Mutating a nanobody against a Hyphomicrobiaceae surface antigen domain

The target was a surface antigen domain-containing protein from Hyphomicrobiaceae, possibly a single domain of it.

Target sequence: MAEESGAEEVAAVTTGHEPQGLNALKSSLEQSDRAVALQALQMALTELGDGVTLVWRRPASKLAGRIKPVSAFRDDQGRICRHVLYSLALGTYEKKIEGVACREENGHWAIAG

Starting nanobody (VHH), numbered sequentially along the chain: DVQLVESGGGLVQPGGSLRLSCAASGRTSSIDFMGWFRQAPGKEREFVVAISGSGITLDAVSLEGRFTISRDNAKNTVYLQINSLRPEDTAVYYCASKRYGSSGRRSISDAFDYWGQGTLVTVSS

A model of the two together, with the target as the first chain:
């Protein structure tokens, strides 16, 4: 049983939904590209139905991102949350990111994992 | 204090093409993204495509690459090339602009501060 007290065991228990989540966008991108990628995430989560893909492209580089919301649920706090697939491509390099974002009262989608 | 005027809508047969234009005037230096939304009869307005002054594009992939946006910064004008038109593309097409720093609270359309009056595209056999 997960009887371990404290944050360390809780953090380990959440490994399946945190270490590979949308927070990887920040570590995968330079600052200016990160801003675009996160802005596009907000747009996709707000406007797109499940299964619809938003693509953004930066013209000066071969950098592109694809964002597909795939399902919705409510978390323990009652926020509406969405599972999302985010792929980043730069030339031949591609990184696929799966994660969750939840809508806060102000309408902003906060990264949850 | 930004005005947007669309043009180029009309009647077209399936498989045809149209090019829509949207010219911005007023405080054009404040414009970050310009783009296009559409509203089909009986449906909610939906995002189509947008482009920033630096050329970053946002696309809805469900449109299968049939919609191409370009921007002429000197003319403060964006163009929407629509190819392989289908009856499902029939809609009023709205130009919209987003200023730097604005953000949507409930929808992507909330991030866009200024809107044109719309131009009707009708695709019929």
């Amino acid at each position: 049983m997960a009887e371990e007290s404290g944050a360390e065991e809780v953090a380990a228990v959440t490994t399946g939904h945190e270490p590979q989540g949308l927070n990887a966008l920040k570590s995968s991108l330079e600052q200016s590209d990160r801003a675009v990628a996160l802005q596009a995430l907000q747009m996709a989560l707000t406007e797109l139905g499940d299964g619809v893909t938003l693509v953004w492209r930066r013209p000066a580089s071969k950098l592109a991102g694809r964002i597909k919301p795939v399902s919705a649920f409510r978390d323990d706090q009652g926020r509406i949350c969405r599972h999302v697939l985010y792929s980043l491509a730069l030339g031949t390099y591609e990184k696929k990111i799966e994660g969750v974002a939840c809508r806060e009262e102000n309408g902003h989608w906060a990264i949850a994992g | 204090d930004v005005q947007l005027v669309e043009s180029g809508g009309g009647l077209v047969q399936p498989g045809g093409s149209l090019r829509l234009s949207c010219a911005a005037s007023g405080r054009t230096s404040s414009i970050d993204f310009m783009g296009w939304f559409r509203q089909a009869p009986g449906k909610e307005r939906e995002f189509v495509v947008a482009i920033s002054g630096s050329g970053i594009t946002l696309d809805a992939v469900s449109l299968e690459g049939r919609f191409t946006i370009s921007r002429d910064n000197a003319k403060n004008t964006v163009y929407l090339q629509i190819n392989s038109l289908r009856p499902e593309d029939t809609a009023v097409y709205y130009c919209a602009s987003k200023r730097y720093g604005s953000s949507g609270r409930r929808s992507i359309s909330d991030a866009f501060d200024y809107w044109g009056q719309g131009t009707l595209v009708t695709v019929s056999s």

Every structure and outcome described here was computed, and none was measured in an experiment.

The first step introduced R105N in CDR3. The starting nanobody had no reliable modelled position on the target, so no contacts could be assigned to its Arg105. The mutation was predicted to make little difference, and the starting design remained the parent. With asparagine in place, the binding arrangement was still unresolved.

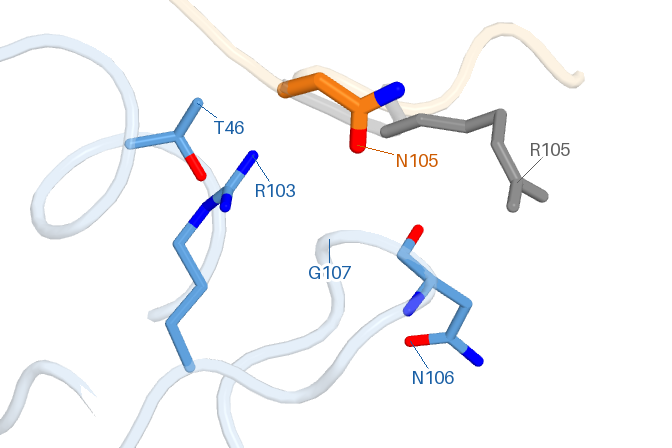
R105N is shown with target Thr46, Arg103, Asn106 and Gly107, with the old side chain in gray, the new one in orange and target residues in blue. Each close-up shows one of several predicted models, with close polar atoms joined by dashes; the description keeps to bonds found in a majority of the models.

The next step combined L58F in CDR2 with A111P in CDR3, where neither original residue had dependable contacts. Together they were predicted to stabilize the complex greatly, and this design became the parent. Binder Phe58 packed against target Ala40 and Met43 on a helix and Leu54 and Trp56 on a strand, while binder Pro111 only grazed target Glu47. An aromatic ring plausibly suited this hydrophobic patch, although the step could not separate the two mutations.

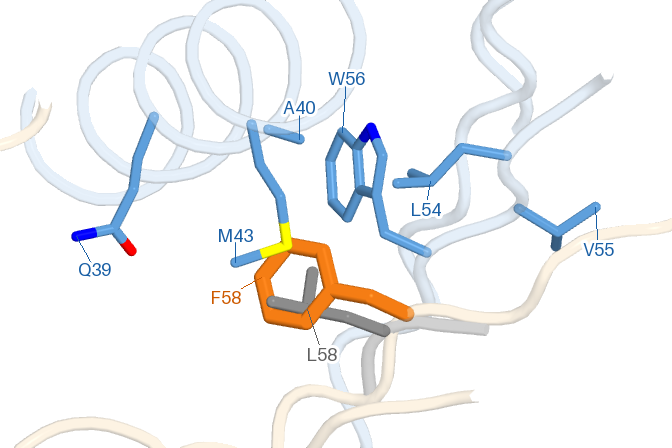
L58F is shown with target Gln39, Ala40, Met43, Leu54, Val55 and Trp56.

I56G removed a CDR2 side chain that lay against target Val36 and Arg58. This was expected to hurt, and the parent was kept. The glycine merely brushed target Arg57 and Pro59. The lost packing was a likely cause, perhaps compounded by a more flexible loop.

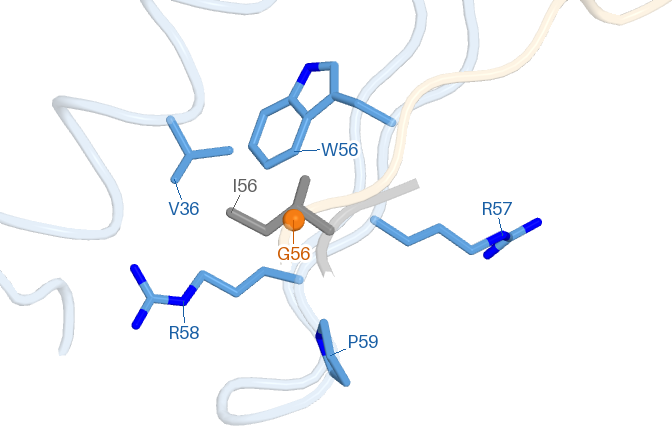
I56G is shown with target Val36, Trp56, Arg57, Arg58 and Pro59.

In F33T+S52N, the binder residues replaced were Phe33 in CDR1, which packed on target Gln39, and Ser52 in CDR2, which had no consistent contact. The pair was predicted to stabilize the complex and was carried forward. Thr33 and Asn52 both hydrogen-bonded to Gln39. Binder Ile56 also gained packing on target Trp56, as did binder Phe58 on Gln39. The glutamine amide can donate and accept hydrogen bonds, so polar partners probably suited it, though neither mutation could be credited alone.

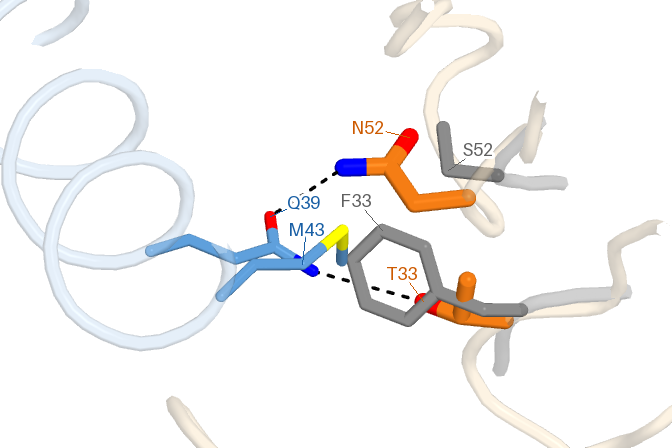
F33T+S52N is shown with target Gln39 and Met43.

F58W enlarged the binder ring that contacted target Gln39, Ala40, Met43, Leu54 and Trp56. The prediction was a destabilized complex, so phenylalanine stayed. Tryptophan reached the same residues, and binder Phe112 gained packing on Met43. However, binder Thr33 and Asn52 lost their hydrogen bonds to Gln39, and binder Ile56 lost its packing on target Trp56. The bulkier indole may have displaced its neighbors.

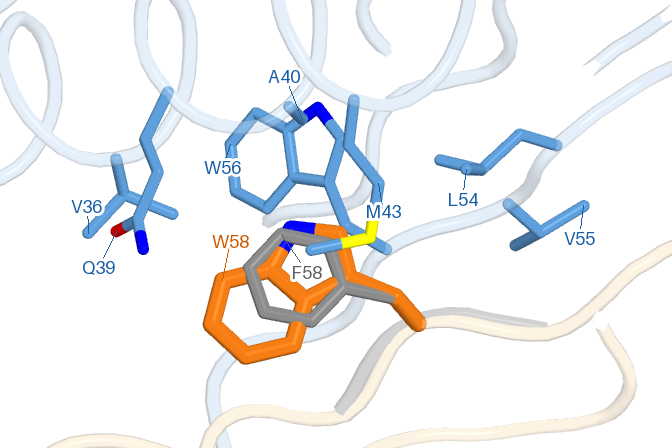
F58W is shown with target Val36, Gln39, Ala40, Met43, Leu54, Val55 and Trp56.

T57G+F112Y altered binder Thr57 in CDR2, whose backbone hydrogen-bonded to that of target Arg57, and binder Phe112 in CDR3, which lightly touched target Glu47. The pair was expected neither to help nor to hurt, and was not adopted. Gly57 made only faint contact with the target strand from Val55 to Arg57, and binder Ile56 no longer packed on target Trp56, while Tyr112 packed on Glu47. These changes may have offset one another, or each may have mattered little.

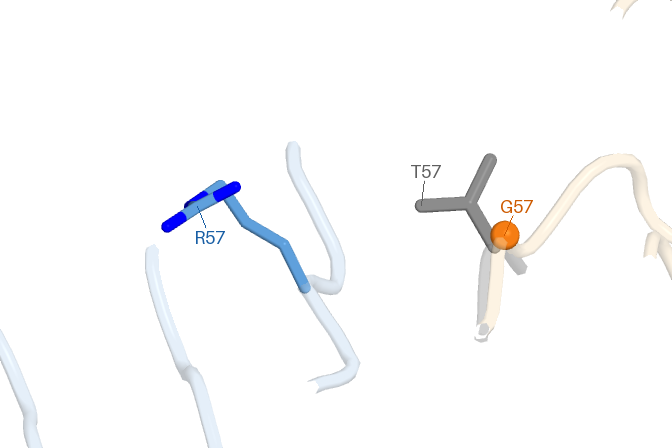
T57G, from T57G+F112Y, is shown with target Arg57.

S109F placed a ring in CDR3 where serine had skimmed target Asn106 and Gly107. Predicted stability was essentially unchanged, as was the choice of parent. The phenylalanine packed on target Gln42 and His108, binder Ile108 on target Leu38 and Gln39, and binder Phe112 on target Met43. The contacts did not explain why this added packing brought no gain.

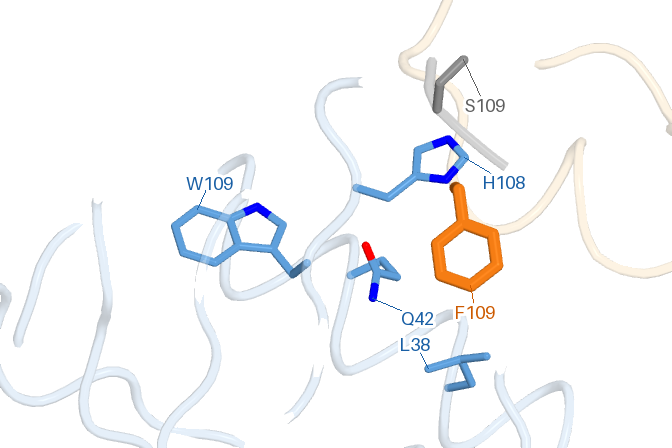
S109F is shown with target Leu38, Gln42, His108 and Trp109, with the old binder laid onto the new pose.

F58L restored the original leucine in place of the binder ring lying on target Gln39, Ala40, Met43, Leu54 and Trp56. It was predicted to destabilize the complex severely and was discarded. Leucine still touched all of these except Gln39, but the nanobody shifted on the target. The smaller, branched side chain probably could not seat CDR2 as a flat ring did. Because binder Pro111 was still present, this step isolated the value of Phe58.

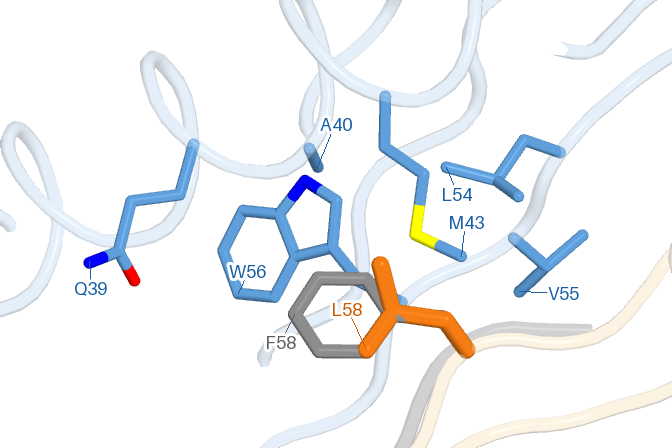
F58L is shown with target Gln39, Ala40, Met43, Leu54, Val55 and Trp56.

I56D put a negative charge where the binder's isoleucine packed on target Val36, Trp56 and Arg58. The mutation was expected to help, and it joined the parent. Aspartate gave up the packing on Trp56 but kept that on Val36 and Arg58, and it formed a salt bridge with Arg58. Elsewhere, binder Ala50, Phe58 and Ile108 gained packing on target Met43, Val36 and Gln42, respectively. The likely advantage was that aspartate supplied both the packing that glycine lacked and a charge complementary to the arginine.

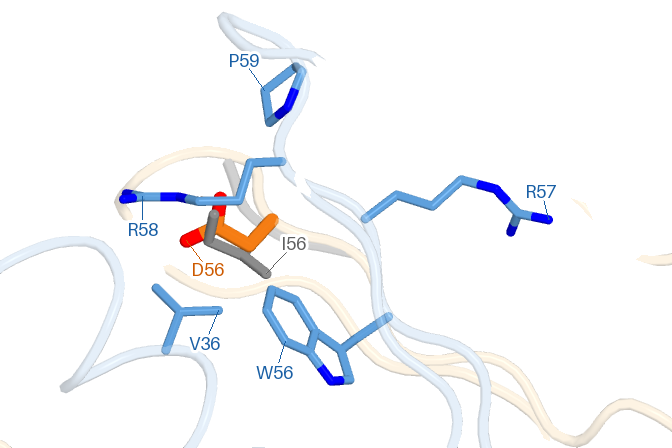
I56D is shown with target Val36, Trp56, Arg57, Arg58 and Pro59.

A50V+G55S enlarged two CDR2 residues: Ala50, which packed on target Met43, and Gly55, which just reached target Pro59. No appreciable effect on the complex was predicted, and the parent stood. The valine still packed on Met43, and the serine made only glancing contact with target Arg57 and Pro59. Neither appeared to add a substantial interaction.

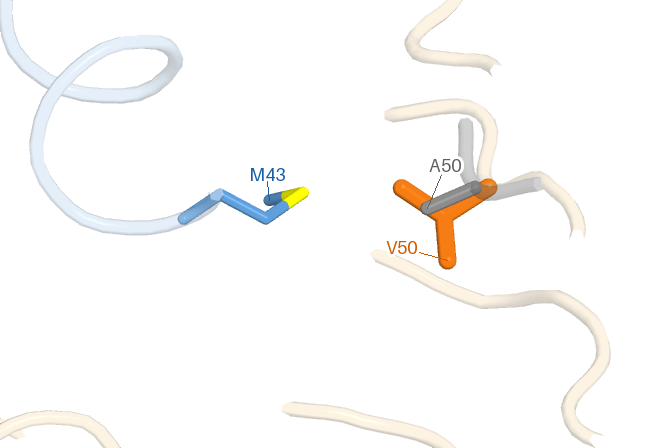
A50V, from A50V+G55S, is shown with target Met43.

T57L returned to the binder threonine whose backbone paired with target Arg57. It was expected to be neutral and was set aside. Leucine preserved the hydrogen bond and also packed on Arg57. Binder Ile108 traded packing on target Gln42 for Ala35, and binder Phe112 replaced Ala50 against target Met43. A bond between backbones could presumably accommodate different side chains.

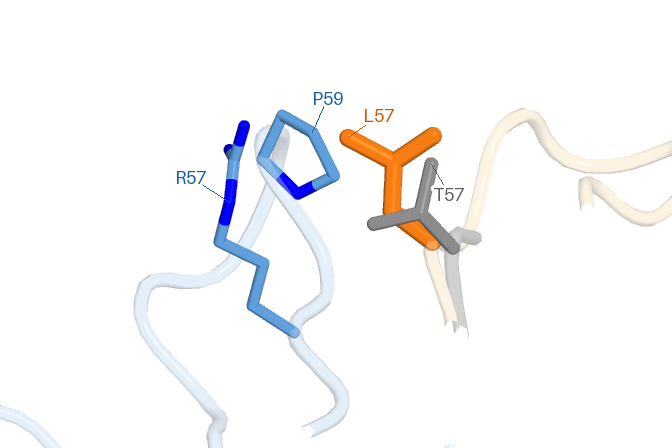
T57L is shown with target Arg57 and Pro59.

F58Y added a hydroxyl to the binder ring, which by then packed on target Val36, Gln39, Ala40, Met43, Leu54 and Trp56. The complex was predicted to be about as stable as before, and Phe58 was retained. Tyrosine kept the hydrophobic contacts and hydrogen-bonded to Gln39, while binder Asn52 lost its own bond to that residue. Binder Ser109 gained packing on target Gln42, and Phe112 again replaced Ala50 on Met43. A ring of similar size seemed to fit, with one hydrogen bond exchanged for another.

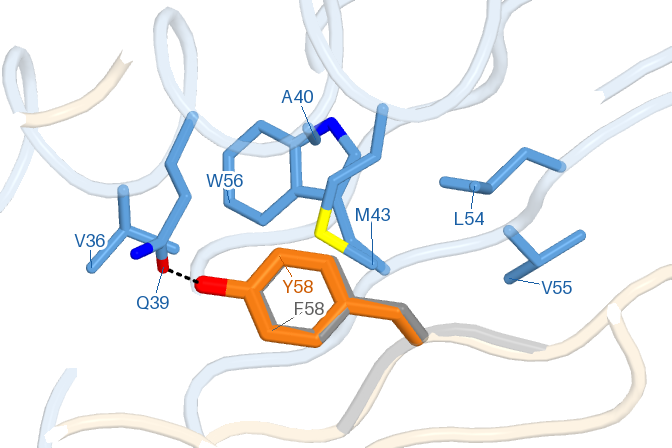
F58Y is shown with target Val36, Gln39, Ala40, Met43, Leu54, Val55 and Trp56.

D32H+T57Y changed Asp32 in CDR1, at the fringe of target Gln39, along with binder Thr57, the backbone partner of target Arg57. Neither help nor harm was expected, so the parent was unaltered. His32 remained marginal, while Tyr57 kept the backbone bond and packed on target Arg57 and Pro59. Target Met43 once more exchanged binder Ala50 for Phe112. As with leucine, extra packing from position 57 appeared to count for little.

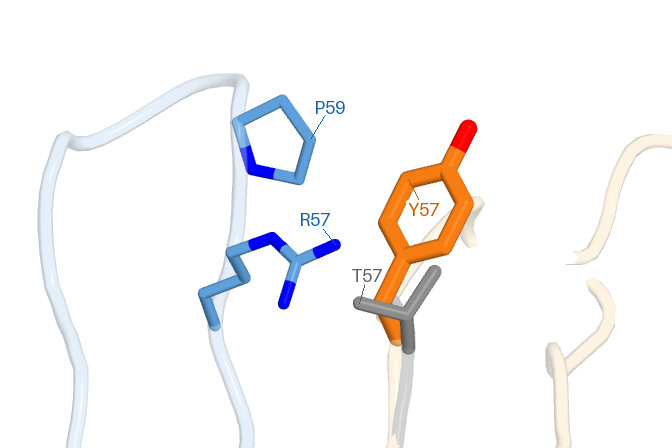
T57Y, from D32H+T57Y, is shown with target Arg57 and Pro59.

G55V gave a branched side chain to the CDR2 glycine that brushed target Pro59. It was predicted to leave stability much the same and was not carried forward. Valine touched Pro59 just as lightly, suggesting that this position lay at the edge of the interface.

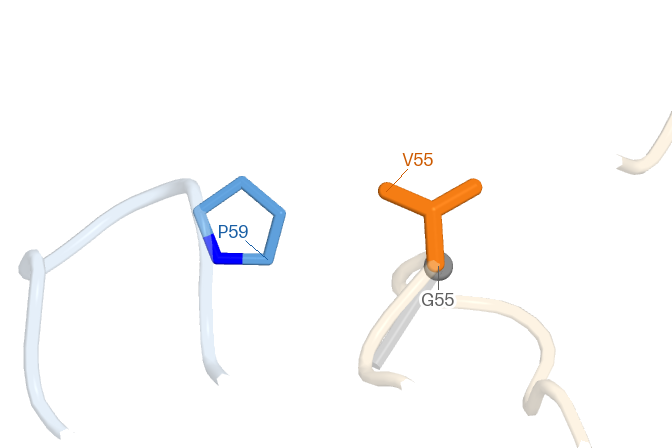
G55V is shown with target Pro59.

F112Y was then made alone, replacing the CDR3 ring that grazed target Glu47. The expected effect was negligible, and the parent kept its phenylalanine. Tyrosine made only slight contact with target Met43 and Glu47, and binder Ser109 lost its packing on target His108. The hydroxyl apparently found no steady partner.

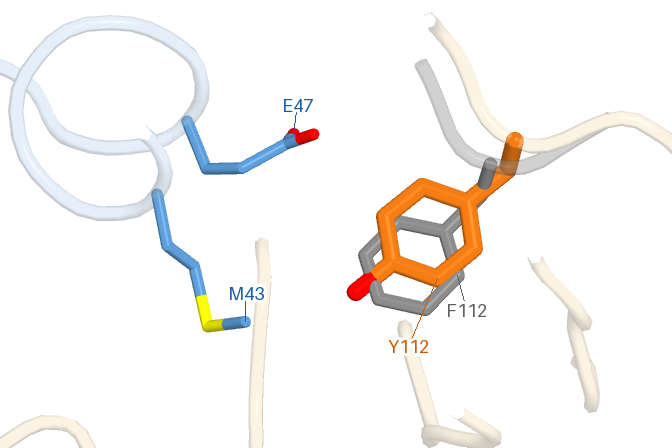
F112Y is shown with target Met43 and Glu47.

D32G removed the CDR1 side chain that lightly touched target Gln39. It was predicted neither to stabilize nor to destabilize the complex, and was not adopted. Glycine had no consistent target contact, while binder Ser109 gained a hydrogen bond to target His108. Since histidine had also been tolerated, position 32 probably contributed little.

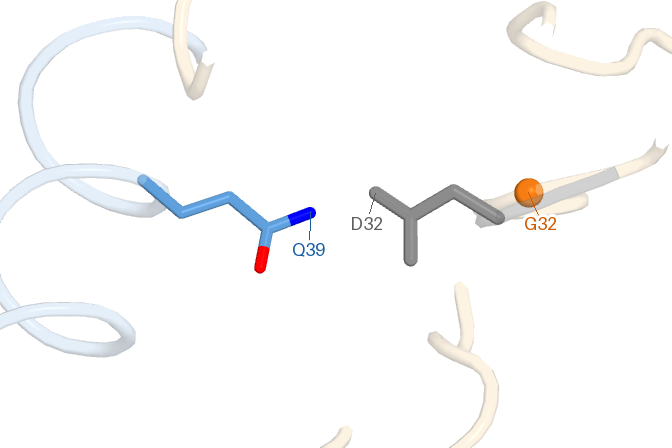
D32G is shown with target Gln39.

The best design overall was therefore the parent established by I56D, carrying F33T+S52N+I56D+L58F+A111P. It had a confidently modelled interface and was predicted to form a far more stable complex than the starting nanobody.

Final sequence: DVQLVESGGGLVQPGGSLRLSCAASGRTSSIDTMGWFRQAPGKEREFVVAINGSGDTFDAVSLEGRFTISRDNAKNTVYLQINSLRPEDTAVYYCASKRYGSSGRRSISDPFDYWGQGTLVTVSS

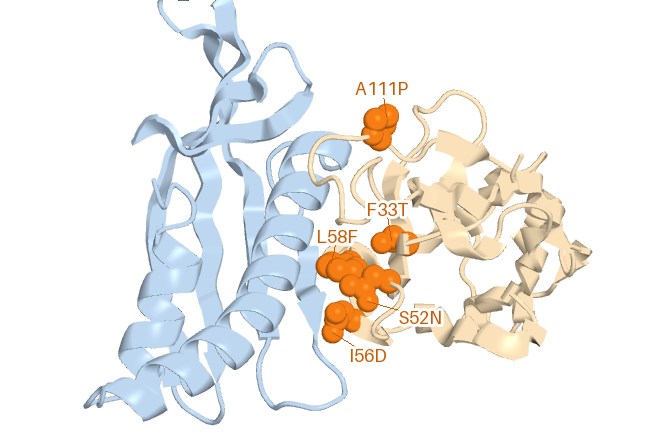
The whole final complex is shown with the target in pale blue, the binder in pale orange and the side chains that differ from the start as orange spheres.

Taken together, the predictions favored an interface centered on CDR2. Binder position 58 called for phenylalanine or tyrosine on the hydrophobic patch formed by target Val36, Ala40, Met43, Leu54 and Trp56. Position 56 was best served by aspartate, packed on target Val36 and paired with target Arg58. Small polar residues at binder positions 33 and 52, tested only together, were favored as hydrogen-bond partners for target Gln39.

Around this core, the backbones of binder Thr57, Asp59 and Val61 hydrogen-bonded to those of target Arg57, Val55 and Thr53. Framework Phe47 covered target Met43, Glu47, Leu48 and Leu54, and framework Phe37 packed on Glu47. In CDR3, Arg106 hydrogen-bonded to target Gln39, Ile108 packed on target Gln39, Gln42 and His108, and Ser109 also lay against His108. Of these supporting residues only Thr57 and Ser109 were varied, so the needs of the others remained untested.

The predictions argued against leucine or tryptophan at binder position 58 and against glycine at 56. They offered no clear reward for added bulk at positions 32, 50, 55, 57, 109 or 112, even where it created new contacts.